# Shaping a minibinder against a Flavobacterium GIN domain protein

This site poses a mixed chemical problem: aliphatic side chains on strands lie beside loops that carry more hydrophobic residues, charges and polar backbone groups. A binder has to cover the greasy surface while compensating the polar groups it strips of water. The target is an auto-transporter adhesin head GIN domain-containing protein from Flavobacterium, and the binder is a helical design of 84 residues. All structures and binding effects here are computed, not measured.

Target sequence: MKVLFILFSLFMFTGIHSQTNEPAFFLDGNFVHKNALANFDVNEIKDINVIKDTITIETVNYTGRIMITSKNPKDVNLMSLNDIKNKFTKSKSKKFLFILNGVVILKDVGTYKIDEKYIFKADVINSDSIENLKDTDLDIISILTKNKENTEPKMLIRGSNISDSLKPE

Starting binder: SLLEEVEKELKKLVEEYEKEVSEGAENLSPEEYRKKAKKVLERLMAKANKLLDKIENGKVTPEEAAGVIKVLLEFADLEEEVNQ

The binder engages through helix 2, helix 3 and the loop between them. Each variant is compared with the parent sequence, the best design so far.

## 1. S22A and P62L

Binder Ser22, in helix 1, has no steady contact, while Pro62, in helix 3, rests on target Ile99, Val104 and Ile130. Our model estimates that S22A with P62L leaves binding about unchanged, so the parent stays. Leu62 additionally reaches target Leu133 and Ile140, but the pose shifts and binder Met45 leaves target Phe8 and Met12, perhaps cancelling the gain.

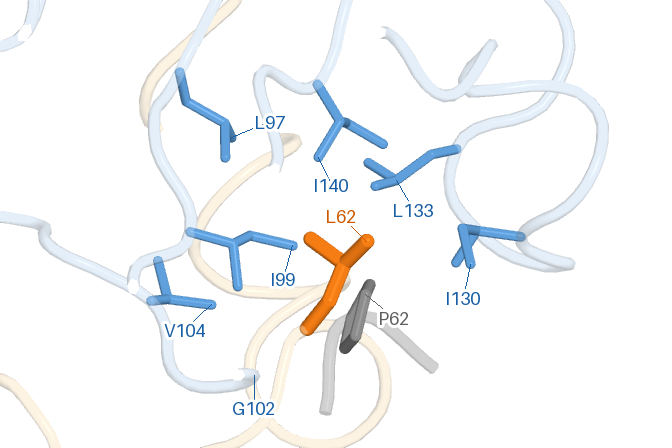
P62L near target Ile99, Leu133 and Ile140, with the old side chain gray, the new one orange and target residues blue. Each close-up shows one of several predicted models, with close polar atoms joined by dashes; the text goes by what most predictions agree on, which may be fewer bonds.

## 2. I55V, K59L and L72D

Binder Ile55 meets target Leu106, Lys59 grazes target Val103, and Leu72 lies against target Phe5. Relative to the parent, these replacements sharply lower predicted affinity and are dropped. No reliable pose emerges. A carboxylate at hydrophobic position 72 is a plausible cause, though it is not isolated.

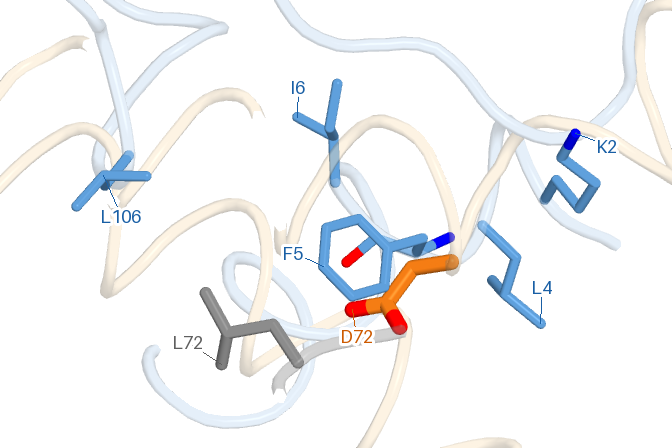
L72D overlaid on the parent's pose, near target Phe5 and Leu106.

## 3. P62E, E63S and E79F

Binder Pro62 occupies its aliphatic patch, Glu63 skims target Ile130 and Asn132, and Glu79 brushes target Phe5 and Phe8. When these replacements enter the parent, modelled binding declines, so none is kept. In a shifted pose, Glu62 lies against target Ile99, Ile130 and Leu133, where desolvating a charge is probably costly. Ser63 stays marginal and Phe79 finds no steady partner.

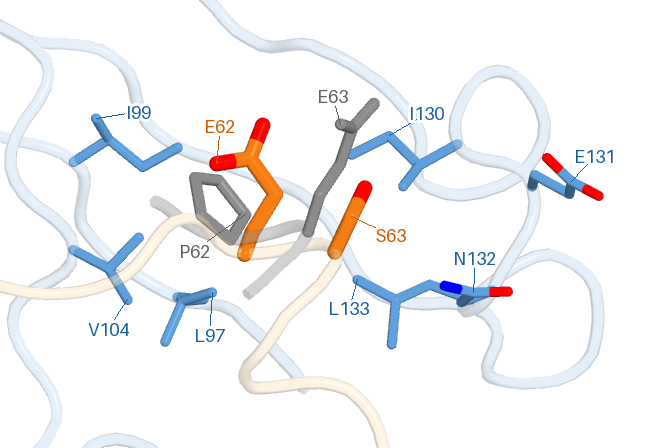
P62E and E63S near target Ile99, Ile130 and Asn132.

## 4. E56Q and P62L

Binder Glu56, in the loop, has no lasting contact, and Pro62 still touches target Ile99, Val104 and Ile130. Our model estimates that this pair boosts binding, making it the new parent sequence.

The pose shifts, and Gln56 hydrogen-bonds to the backbone of target Val104, Leu106 and Lys107. Binder Asn49 and Leu52 also engage that lysine. Leu62 repeats its contacts from variant 1, which brought no net gain, so glutamine is the likelier contributor. Unlike a carboxylate, its amide can donate hydrogen bonds as well as accept them.

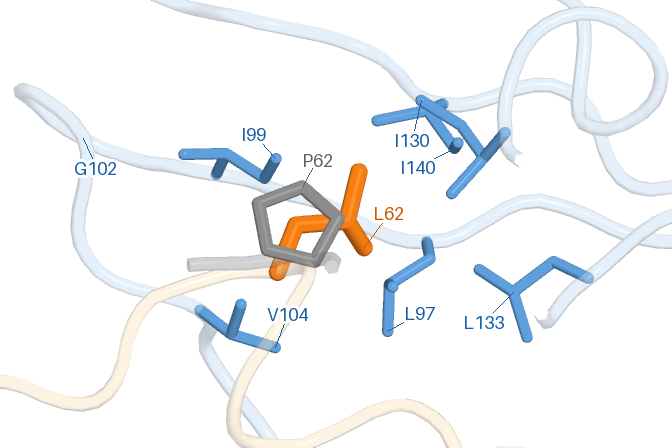
P62L among target Ile99, Val104, Ile130 and Ile140.

## 5. N57G, E63N and A65L

In the new parent, binder Asn57, Glu63 and Ala65 all lack steady contacts. Against that baseline, the replacements raise predicted affinity, and all are carried forward.

Asn63 hydrogen-bonds to target Asn132, including its backbone. Leu65 covers target Val104, which binder Val60 and Leu62 release, and Gly57 grazes target Val103. The new polar and hydrophobic contacts may both help, and glycine may relax the loop, but their shares cannot be separated.

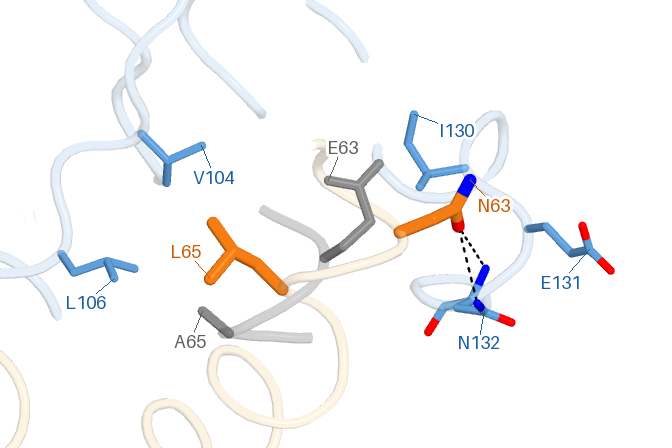
E63N and A65L near target Asn132 and Val104.

## 6. E9L and F75M

Neither binder Glu9 in helix 1 nor Phe75 in helix 3 engages the target consistently. With E9L and F75M introduced, computed binding holds roughly steady, and the parent is retained. Neither new side chain finds a partner, and an added contact between binder Leu73 and target Leu138 apparently matters little.

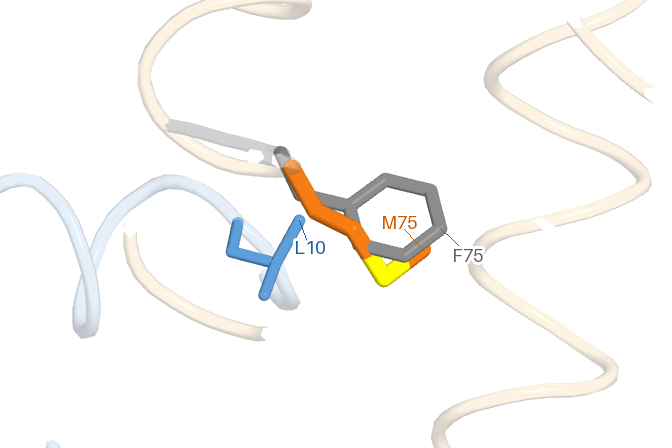
F75M with target Leu10.

## 7. N63L, L72I and L73V

Binder Asn63 bonds to target Asn132, Leu72 brushes target Leu7 and Leu106, and Leu73 meets target Thr136. Our model estimates that the replacements diminish binding, so they are discarded.

Leu63 cannot make the amide's hydrogen bonds and instead touches target Leu166. Ile72 meets target Leu106, and Val73 target Lys95 and Leu138, while binder Leu62 loses target Ile130 and Ile140. The new packing seems not to repay these losses.

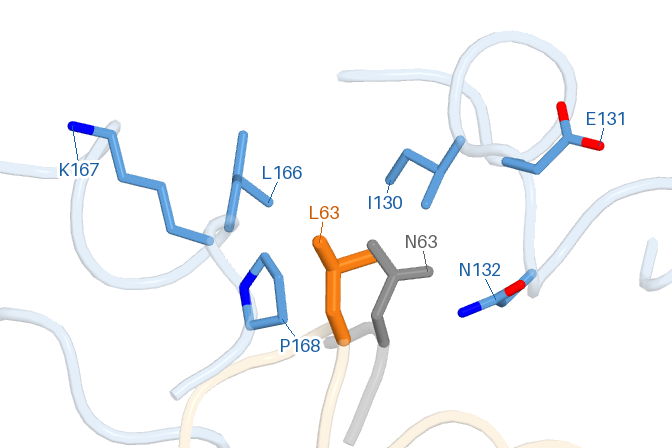
N63L near target Asn132 and Leu166.

## 8. Q56E, G57N and N63E

These replacements restore starting residues where binder Gln56 holds the target backbone, Gly57 skims target Val103 and Asn63 holds target Asn132. Predicted affinity falls below that of the parent, which stays. The pose shifts, Glu56 disengages, and Asn57 and Glu63 make only glancing contacts. Losing both sets of hydrogen bonds is the likely cost.

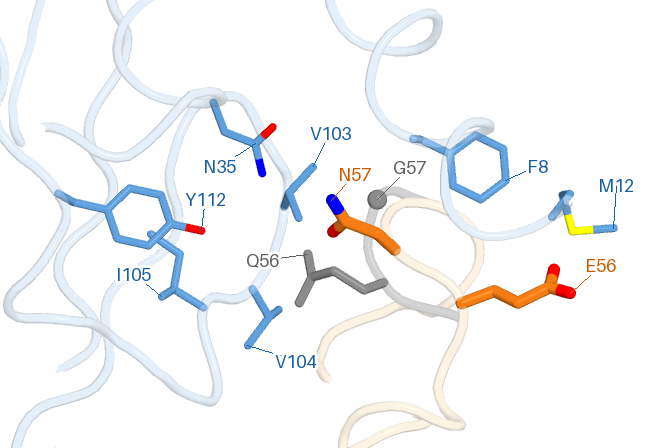
Q56E and G57N near target Asn35, Val103 and Val104.

## 9. L52P and L62R

Binder Leu52 lies against target Leu106 and Lys107, and Leu62 against target Ile99, Ile130 and Ile140. When both are replaced, modelled binding declines steeply, and the variant is dropped. It has no dependable pose. Proline could disrupt helix 2, and arginine would bring charge into an aliphatic patch; either might suffice.

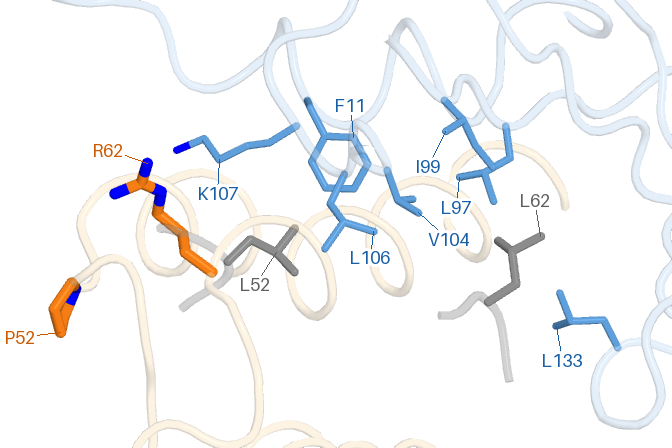
L62R and L52P overlaid on the parent's pose, near target Ile99, Leu106 and Lys107.

## 10. N63Q, L78I and V82I

Binder Asn63 bonds to target Asn132, whereas Leu78 and Val82, farther along helix 3, have no steady partners. Our model estimates that these conservative replacements weaken binding, so the parent stands. Ile78 and Ile82 remain unengaged, Gln63 only brushes target Asn132, and binder Gln56 loses its packing against target Lys107. An extra methylene at 63 probably misplaces the amide.

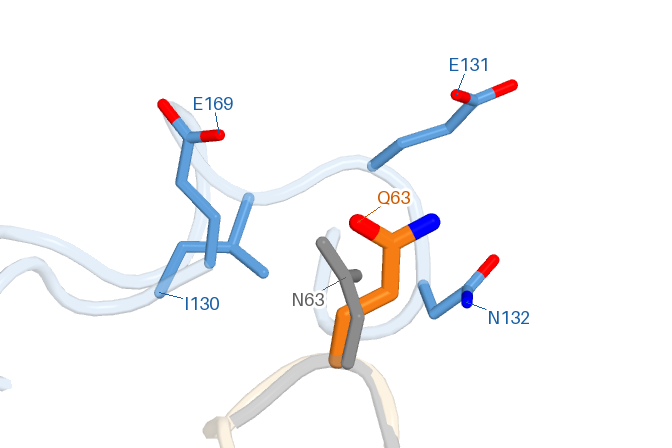
N63Q near target Glu131 and Asn132.

## 11. G57L, N63Y and F75E

Binder Gly57 grazes target Val103, Asn63 holds target Asn132, and Phe75 has no stable contact. Compared with the parent, this variant has far lower predicted affinity and is set aside. Without a trustworthy pose, explanations are tentative: leucine may strain the loop, tyrosine removes the amide, and glutamate may disturb the binder's own packing.

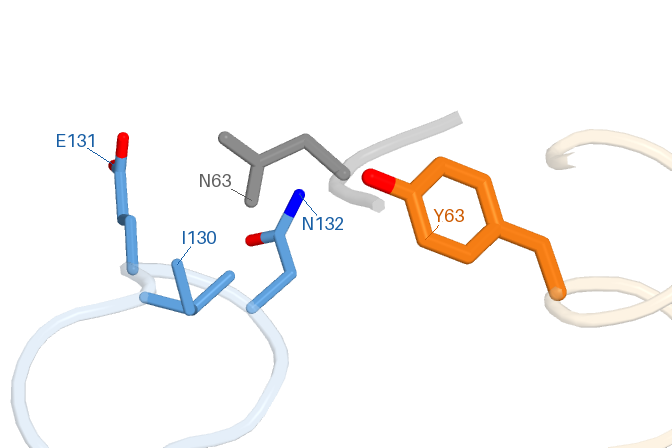
N63Y overlaid on the parent's pose, near target Ile130, Glu131 and Asn132.

## 12. M45N, Q56M and F75I

Of these binder positions, only Gln56 now engages the target steadily, bonding to its loop backbone. When the replacements are introduced, computed binding declines, and the parent is kept. Met56 still lies against target Leu106 and Lys107 but forms no hydrogen bonds, while Asn45 and Ile75 find no partners. Filling the space at 56 appears insufficient.

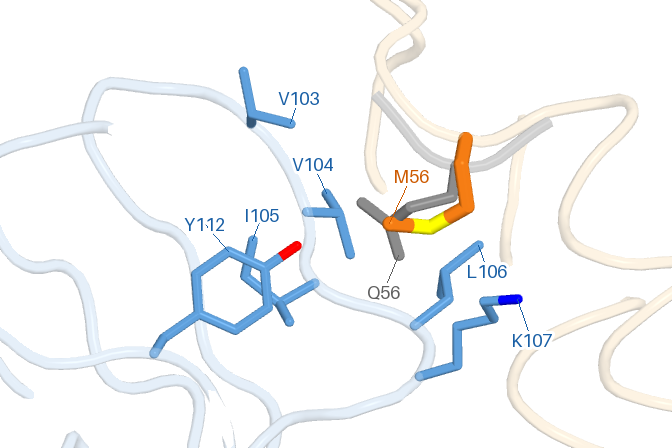
Q56M beside target Val104, Leu106 and Lys107.

## 13. E5K, Q56E and G57N

Binder Glu5 has no regular contact, Gln56 bonds to the target backbone, and Gly57 skims target Val103. Our model estimates that this combination diminishes binding, so it is not retained. Lys5 stays unengaged and Asn57 settles against target Val103, but Glu56 again lets go, and binder Asn63 loses its bond to the backbone of target Asn132. As in variant 8, carboxylate seems a poor substitute for the amide.

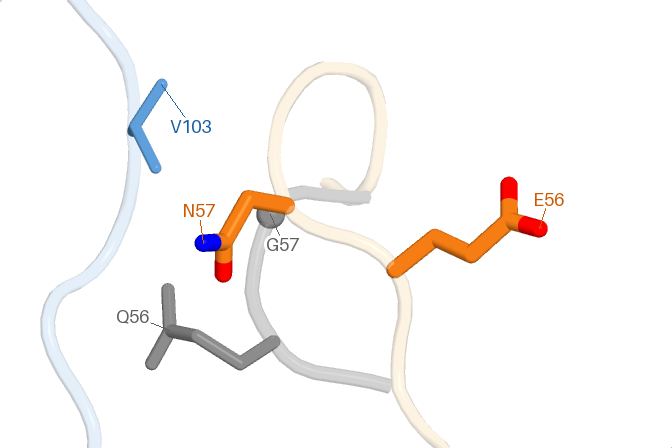
Q56E and G57N near target Val103, with the old binder overlaid on the new pose.

## 14. S22A, K59V and V60Y

Binder Ser22 has no steady partner. In the loop, Lys59 brushes target Asn101 and Val103, and Val60 grazes target Val104. With the parent as baseline, the replacements raise predicted affinity, and this variant becomes the parent sequence. Tyr60 only skims target Val104, and Ala22 and Val59 make no lasting contact, so the contacts do not explain the gain.

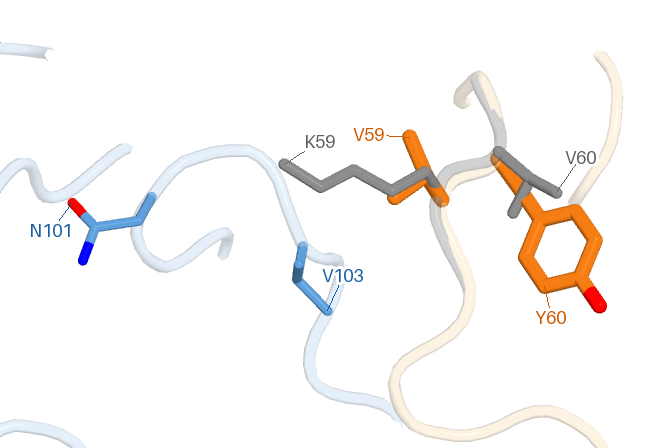
K59V and V60Y near target Asn101 and Val103.

## 15. G57F and I69W

Binder Gly57 lightly touches target Val103, and Ile69 sits against target Leu97 and Leu133. When both become aromatic, modelled binding drops sharply, leaving the parent in place. No convincing pose is found. Tryptophan may overfill the space at 69, or phenylalanine may hinder a loop conformation that glycine permits.

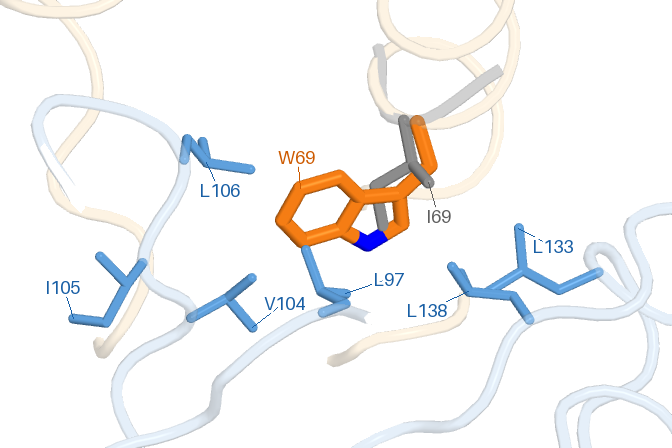
I69W overlaid on the parent's pose, near target Leu97 and Leu133.

## 16. Q56I and L62K

Binder Gln56 bonds to the target backbone, and Leu62 covers target Ile99, Ile130 and Ile140. Our model estimates that these replacements greatly diminish binding, and they are dropped. The pose is uncertain, but isoleucine lacks the amide and lysine would put charge against hydrophobic surface, so both anchors may suffer together.

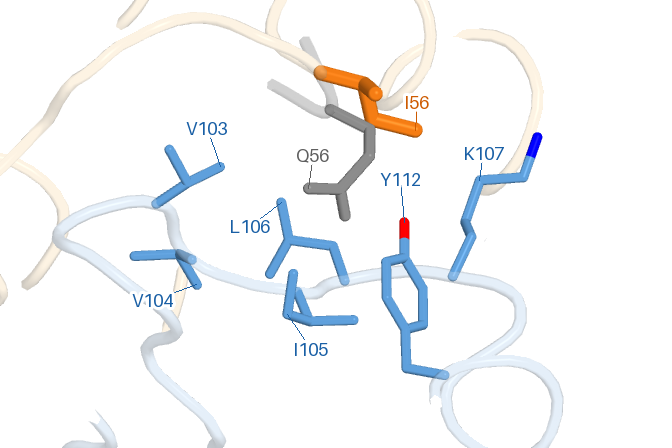
Q56I near target Val104, Leu106 and Lys107.

## What this target wants

The best design is variant 14, carrying S22A, E56Q, N57G, K59V, V60Y, P62L, E63N and A65L. It is predicted to bind far better than the start, with a confidently modelled interface.

Final binder: SLLEEVEKELKKLVEEYEKEVAEGAENLSPEEYRKKAKKVLERLMAKANKLLDKIQGGVYTLNELAGVIKVLLEFADLEEEVNQ

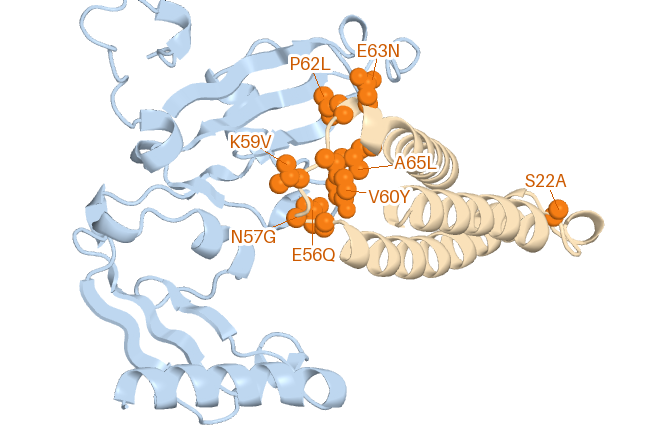
The final complex, with the target pale blue, the binder pale orange and side chains that differ from the start as orange spheres.

The predictions favor two neutral amides on the binder: Gln56 for the backbone of target Val104, Leu106 and Lys107, and the shorter Asn63 for target Asn132. They also favor an aliphatic face on helix 3, with Leu62 on target Ile99, Ile130 and Ile140, Leu65 on target Val104, and Ile69 on target Leu97 and Leu133. Binder Leu52, Ile55 and Leu72 cover target Leu106. Binder Asp53 and Asp77 form salt bridges with target Lys107 and Lys95, respectively, although neither aspartate is varied.

The predictions disfavor charge at binder positions 62 and 72, replacing either amide, proline at 52, bulky residues at 57 and tryptophan at 69. Because every variant combines replacements, each preference is an inference, best supported at 56, 62 and 63, where several variants agree.